Researcher: The target is bacterial spermidine synthase: MKAQIYNWHGWCGETEPDRLRAYYLEALAACGFKVLRIAEHYFTPQGYTALFLLAESHFAIHTFPEHSRTYLELSSCVPLPFARFTADFTADTTPNP

The starting nanobody, numbered sequentially along its chain, is: QVQLVESGGALVQPGGSLRLSCAASGFTFSYLGIRWYRQAPGKEREWVAGMLRFSGYTSYEDSVKGRFTISRDDARNTVYLQMNSLKPEDTAVYYCNVFSLTSYWGQGTQVTVSS

This is the structural model for those sequences.
Amino acid sequence: MKAQIYNWHGWCGETEPDRLRAYYLEALAACGFKVLRIAEHYFTPQGYTALFLLAESHFAIHTFPEHSRTYLELSSCVPLPFARFTADFTADTTPNP
Amino acid sequence: QVQLVESGGALVQPGGSLRLSCAASGFTFSYLGIRWYRQAPGKEREWVAGMLRFSGYTSYEDSVKGRFTISRDDARNTVYLQMNSLKPEDTAVYYCNVFSLTSYWGQGTQVTVSS
């Protein structure tokens, strides 16, 4: 049996780091992911990156305030939480910037 | 503009039941999800239950699991919280919240479980 990886990415219009972090922390938990750690960095003069280490998964936030958009990415080995996320937390996103 | 109106809060005896409602209005939109929170006097607001819109997946805080049930009526833009086997520690103002990047809250409805 081979390991399977499920991948999703999208772009949204929200660029405020605290809002994005709080929202996606709750969204991932609501889907059944276990968030183990968050590593984050604020860039000068602007921009924010967060990397969420999940059990057998990861989630990423990269903001581009100068373009009023944010890159989001989910990579996961667990199919049911991943399917919930893509069904319920991607309506406000687009595949392209 | 989105508006959330909680209702159904009351004074009830321990062991009793109550059903709360959260009605949404203000435009035709799909919820991303609805969550119930509660706040007892002198405490921080705490999450109680949630329902995801498309998957229908429900989740509950451990202390209410098995006693509280979240459900919805999409035609009426309304979510319900059925609360059974109520305990004095369930006494709080109950709030519903749209699970979205822009956070929308109702005014709350008071539940009092009198011992």

Modeller: All structures and binding effects here are computed predictions, with no experimental measurements behind them.

Researcher: The first round swaps the binder's CDR3 Leu101, which rests against target Glu14 and Tyr23. Any binding penalty from Leu101Trp?

Modeller: None; it's a predicted bonus, and this becomes the running best. Trp101 keeps both partners, adds target Arg19, Leu20 and Tyr24, and makes a backbone hydrogen bond with Arg19. The broad indole ring probably covers this patch better, outweighing the loss of a hydrogen bond from binder Tyr37 to target Glu26.

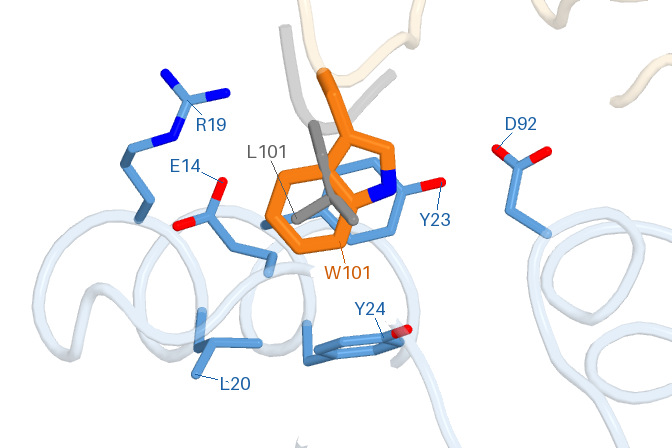
Leu101Trp beside target Glu14, Arg19, Leu20 and Tyr23, with the old side chain gray, the new one orange and target residues blue. Throughout, dashed lines are the polar contacts of just the one model drawn; the text follows the consensus of the predictions, so the two can differ.

Researcher: Phe99, also in CDR3, touches target Tyr23, Glu26, Ala27 and Phe89. Can Phe99Trp be regarded as beneficial?

Modeller: No, it is predicted to be detrimental, so Phe99 stays. Tryptophan gains target Ala30 but loses Tyr23, which suggests the larger ring sits less comfortably in these surroundings.

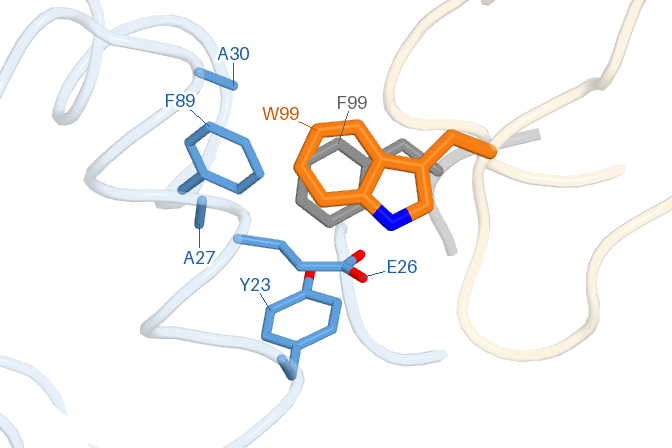
Phe99Trp with target Tyr23, Glu26, Ala27, Ala30 and Phe89.

Researcher: In CDR2, Arg53, Phe54 and Ser55 all make backbone hydrogen bonds with target Asp88. Phe54 also lies against target Ala87 and Asp88, while Ser55 touches target Arg84 and bonds to Asp88 a second time. Tighter or looser after Arg53Asn + Phe54Ile + Ser55Gln?

Modeller: Far looser, by prediction, and the swaps are dropped. The binder cannot be placed reliably, so there are no new contacts to read. The loop's fit around Asp88 may be disrupted, but no single swap can be blamed.

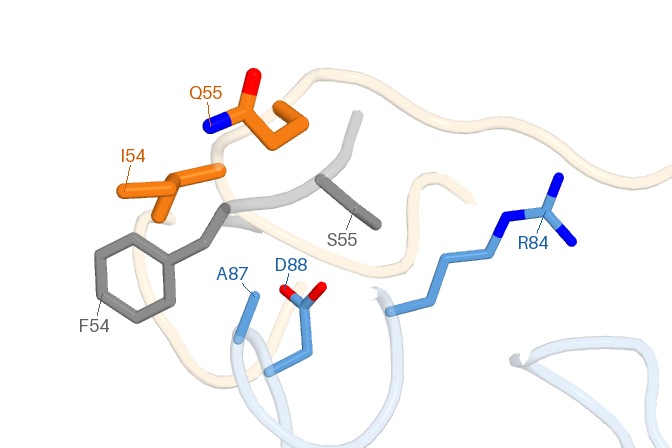
Ser55Gln and Phe54Ile laid onto the earlier design's pose, near target Arg84, Ala87 and Asp88.

Researcher: Binder Gly33, in CDR1, has no steady contact, Phe54 meets target Ala87 and Asp88, and CDR2 Tyr57 meets target Arg84. Compared with the running best, does Gly33Ile + Phe54Arg + Tyr57Trp improve binding?

Modeller: Yes, modelled binding improves, and all three carry forward. Ile33 reaches target Glu26, Ala30 and Phe89, and Trp57 covers target Ala30, Cys31 and Arg84. Arg54 holds Asp88 but no longer lies against Ala87. Elsewhere, binder Leu52 gains Arg84 as Ser55 loses it, and Trp101 gives up Tyr24 and its bond to Arg19. Added nonpolar contact around Ala30 plausibly helps, though the credit belongs to the set.

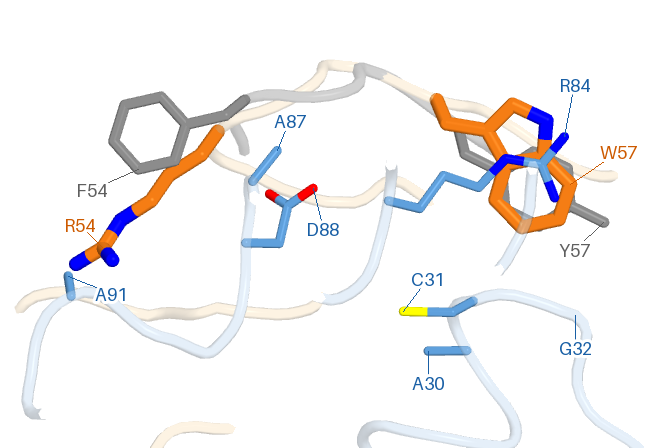
Tyr57Trp and Phe54Arg with target Ala30, Cys31, Arg84, Ala87 and Asp88.

Researcher: Binder Ser55 still makes its hydrogen bonds with target Asp88. Before I put Ser55Arg on the order sheet, does it hurt binding?

Modeller: Yes, predicted binding suffers, so serine stays. Arg55 leans on target Ala87 and loses the Asp88 bonds, while binder Trp57 loses target Cys31. A small, well-placed hydroxyl seems to suit this carboxylate better than a long side chain of opposite charge.

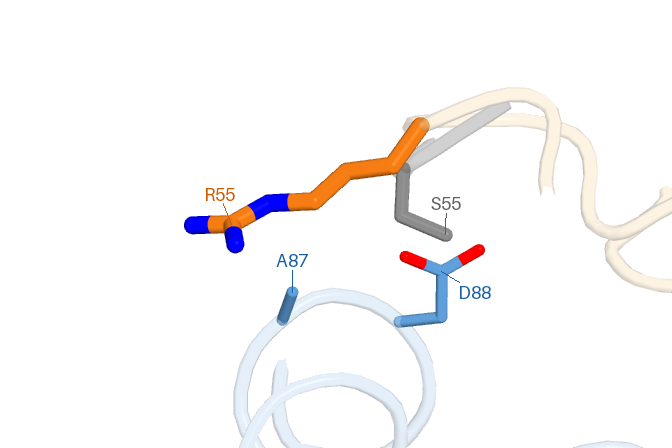
Ser55Arg beside target Ala87 and Asp88.

Researcher: Binder Trp101 now covers target Glu14, Arg19, Leu20 and Tyr23. Give me a call on Trp101Ile: keep, cut, or indifferent?

Modeller: Cut; computed binding worsens. Ile101 only grazes target Tyr23 and Asn96. Binder Leu32 gains target Thr93 and Arg54 forms a salt bridge with target Asp92, without making up the loss. Like leucine, isoleucine is probably too small to span this patch.

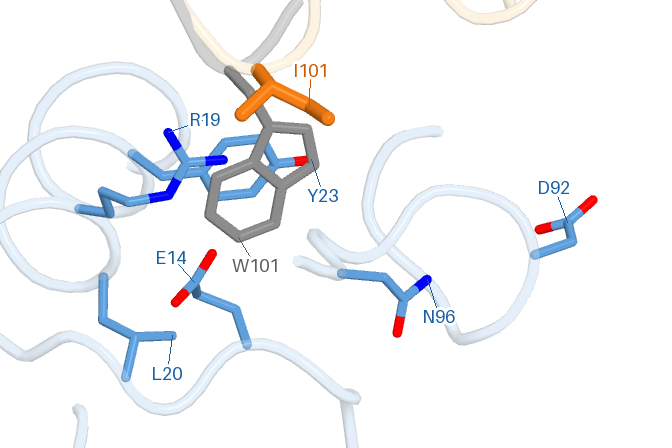
Trp101Ile with target Glu14, Arg19, Leu20, Tyr23 and Asn96.

Researcher: Binder Phe99 now rests on target Tyr23 and Glu26. Any binding penalty from Phe99His?

Modeller: Yes, a predicted penalty, so the swap is dropped. His99 retains Glu26 but loses Tyr23. The smaller, more polar ring is probably a poorer partner for that tyrosine.

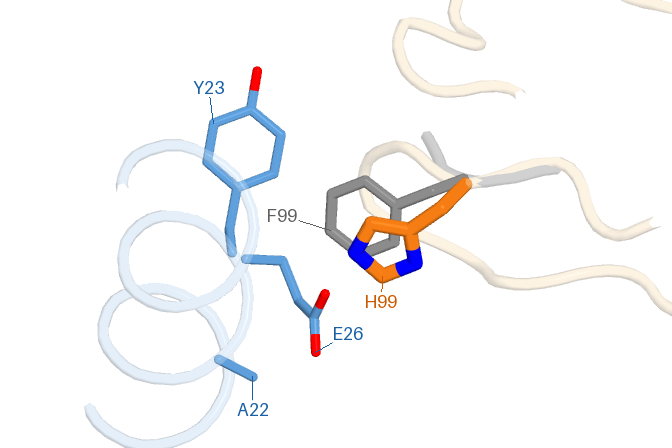
Phe99His near target Ala22, Tyr23 and Glu26.

Researcher: Leu32, in CDR1, sits against target Tyr23 and Phe89. Can Leu32Gly be regarded as beneficial for engaging the target?

Modeller: No, it is modelled as detrimental, and leucine stays. Gly32 merely brushes target Asp88 and Phe89. Binder Ser55 and Trp101 regain target Arg84 and Tyr24 respectively, while Trp57 loses Cys31. Removing the side chain likely leaves a gap beside the aromatic rings and may loosen the loop.

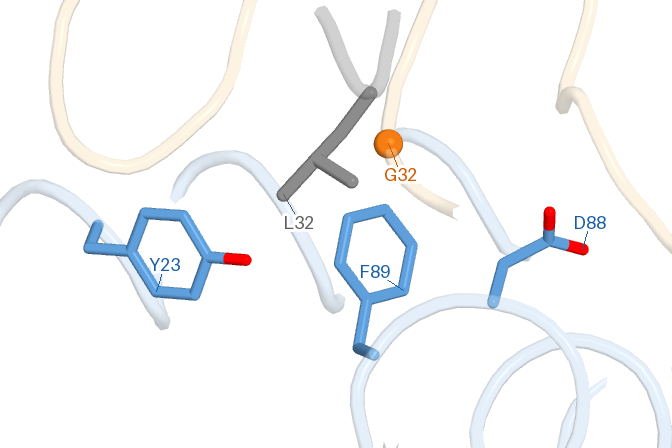
Leu32Gly with target Tyr23, Asp88 and Phe89.

Researcher: Binder Trp57 lies across target Ala30, Cys31 and Arg84. Tighter or looser after Trp57Met?

Modeller: Looser in the prediction, so tryptophan stays. Met57 touches only Arg84. A slim, flexible chain apparently cannot bridge the two helices as the wide ring does.

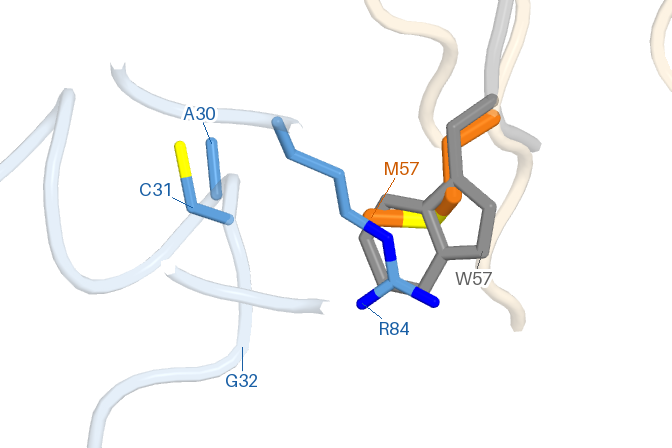
Trp57Met beside target Ala30, Cys31, Gly32 and Arg84.

Researcher: Binder Phe99 still touches target Tyr23 and Glu26. Against the present running best, does Phe99Trp improve binding?

Modeller: Yes, predicted binding improves, making this the running best. Trp99 keeps both partners, although binder Trp101 loses target Leu20. The same swap lost Tyr23 and fared worse before Gly33Ile + Phe54Arg + Tyr57Trp, so those changes may let the ring settle differently. The contacts alone don't explain why it now beats phenylalanine.

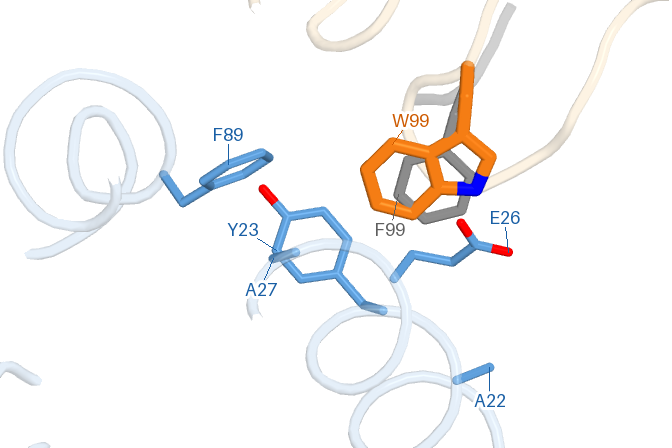
Phe99Trp with target Ala22, Tyr23, Glu26, Ala27 and Phe89.

Researcher: Thr58, in CDR2, has no steady target contact. Before I order Thr58Lys, does it hurt binding?

Modeller: No, it's predicted to be essentially neutral, and Thr58 stays. Lysine finds no lasting partner either, so its charge probably sits too far away to matter.

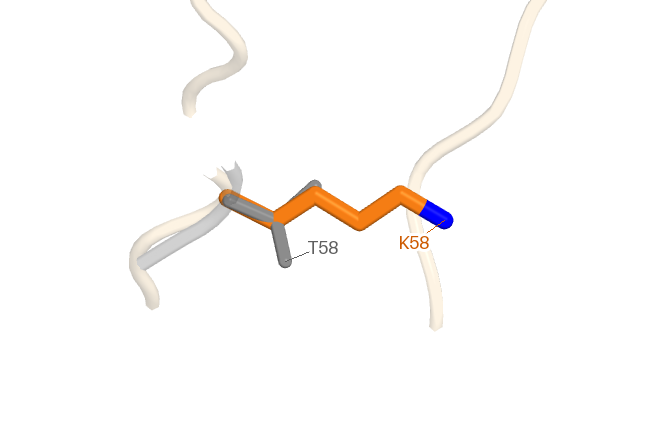
Thr58Lys, with no target residue close enough to draw.

Researcher: Ser103, in CDR3, also lacks a regular partner on the target. Your call on Ser103Asp: keep, cut, or indifferent?

Modeller: Indifferent; computed binding is flat, and the running best stands. Asp103 likewise makes no steady contact, presumably leaving the interface undisturbed.

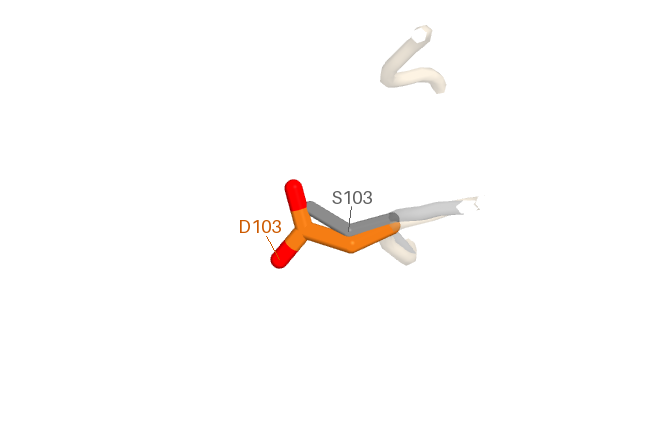
Ser103Asp, with no target residue within drawing range.

Researcher: Binder Arg53 makes a backbone hydrogen bond with target Asp88. Trp57 covers target Ala30, Cys31, Gly32 and Arg84, and Trp99 meets target Tyr23 and Glu26. Any penalty from Arg53His + Trp57Lys + Trp99Val?

Modeller: Yes, a large predicted penalty, and none is kept. The binder shifts: His53 has no steady contact, Lys57 brings positive charge close to Arg84, and Val99 only skims Tyr23 and Glu26. Binder Leu52 loses Ala30, Cys31 and Arg84, although Ile33 gains Glu26 and Trp101 gains target Cys12 and Leu20. Charge repulsion and lost aromatic surface are plausible causes, but this round cannot separate them.

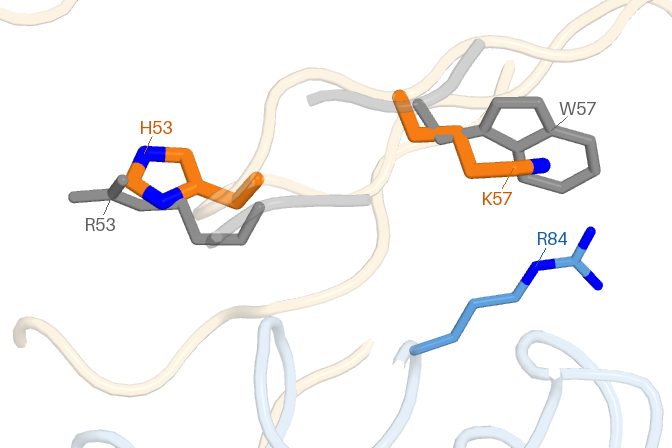
Trp57Lys and Arg53His near target Arg84, with the old binder laid onto the new pose.

Researcher: Ile34, in CDR1, makes no consistent target contact. Can Ile34Met be regarded as beneficial?

Modeller: No, it is predicted to be inconsequential, so Ile34 stays. Methionine doesn't engage the target either, perhaps because this side chain points into the nanobody.

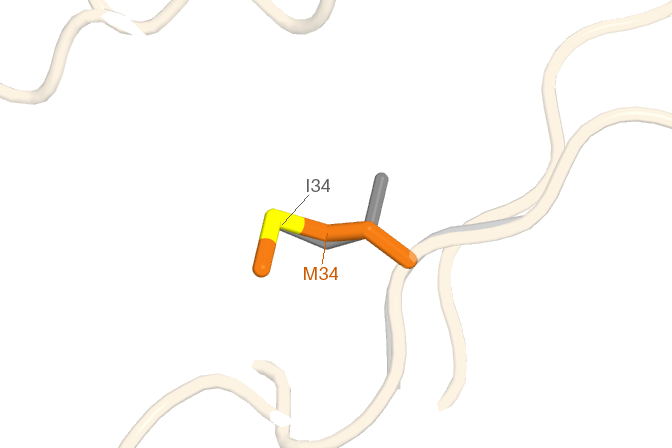
Ile34Met, with no target residue near enough to show.

Researcher: Binder Ser30, in the same loop, has no stable contact with the target. Tighter or looser after Ser30Asn?

Modeller: Neither, really, as modelled, and serine stays. Asn30 gains no contact, so this looks like an exchange of small polar residues outside the interface.

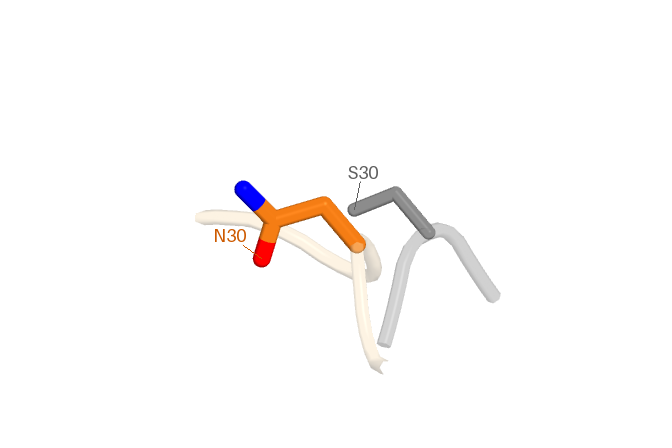
Ser30Asn, with no target residue close enough to appear.

Researcher: CDR1 Arg35 forms a salt bridge with target Glu26. CDR2 Leu52 nestles among target Ala30, Cys31, Arg84, Asp88 and Phe89, and Trp99 touches target Tyr23 and Glu26. Compared with the running best, does Arg35Pro + Leu52Phe + Trp99Tyr improve binding?

Modeller: No, predicted binding declines sharply, and the set is discarded. No dependable bound arrangement emerges. Proline cannot supply the salt bridge and may distort the strand, while phenylalanine may crowd the leucine's site, but each swap's share, including the tyrosine's, is unknown.

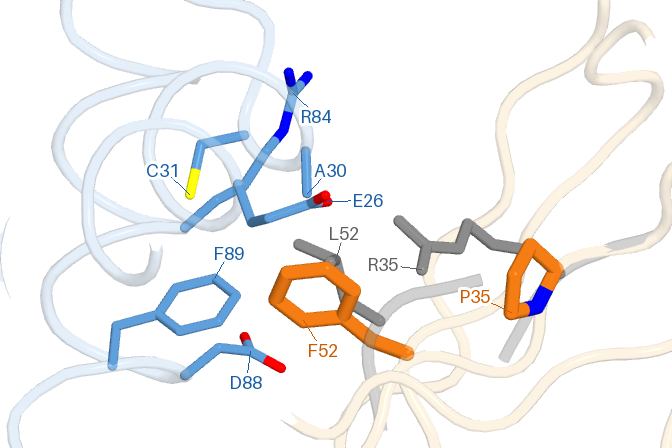
Leu52Phe and Arg35Pro laid onto the earlier design's pose, with target Glu26, Ala30, Cys31, Arg84, Asp88 and Phe89.

Researcher: Binder Arg53 has its backbone hydrogen bond with target Asp88. Before Arg53His alone goes on the order sheet, does it hurt binding?

Modeller: Yes, binding is expected to suffer, so arginine stays. His53 keeps that same bond, and the contacts don't explain the decline.

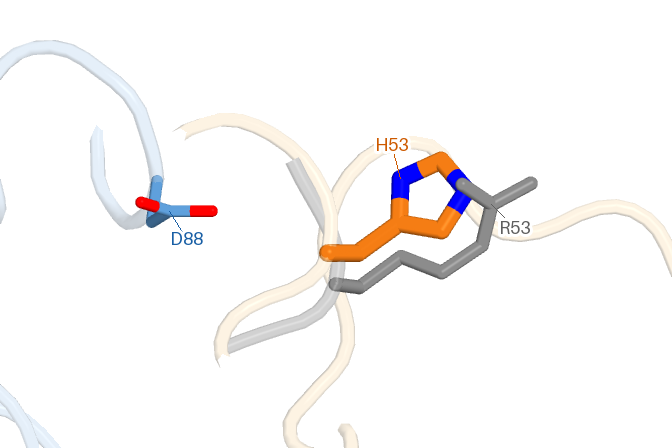
Arg53His beside target Asp88.

Researcher: Which design comes out best overall?

Modeller: The one carrying Gly33Ile + Phe54Arg + Tyr57Trp + Phe99Trp + Leu101Trp. It is predicted to bind far better than the start, with moderate confidence in the modelled interface. Its sequence is: QVQLVESGGALVQPGGSLRLSCAASGFTFSYLIIRWYRQAPGKEREWVAGMLRRSGWTSYEDSVKGRFTISRDDARNTVYLQMNSLKPEDTAVYYCNVWSWTSYWGQGTQVTVSS

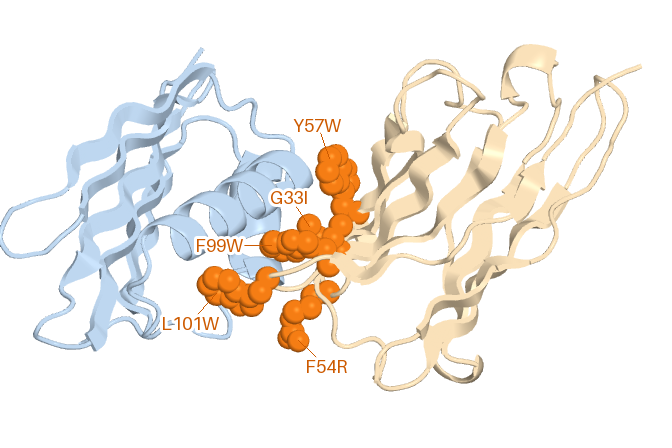
The whole final complex, with the target pale blue, the binder pale orange and side chains that differ from the start as orange spheres.

Researcher: What does this target want from a binder?

Modeller: The predictions favor broad aromatic rings over its helices: binder Trp101 on target Arg19, Tyr23 and the nearby loop's Glu14, and Trp57 across target Ala30, Cys31, Gly32 and Arg84. Trp99 suits target Tyr23 and Glu26, though it helps only in the design already changed at 33, 54 and 57. Between these rings, the favored binder sets aliphatic Leu32, Ile33 and Leu52 around target Phe89.

Its polar anchors are Arg35, paired with target Glu26, and the backbone of residues 53 to 55, bonded to target Asp88, with arginine preferred at 53 and a small hydroxyl at 55. The swaps tried at binder positions 30, 34, 58 and 103 make little predicted difference. The predictions argue against shrinking residues 32, 57, 99 or 101 and against lengthening residue 55. More tentatively, since these come from combined swaps, they also disfavor positive charge at 57 beside target Arg84, extra bulk at 52 and proline at 35.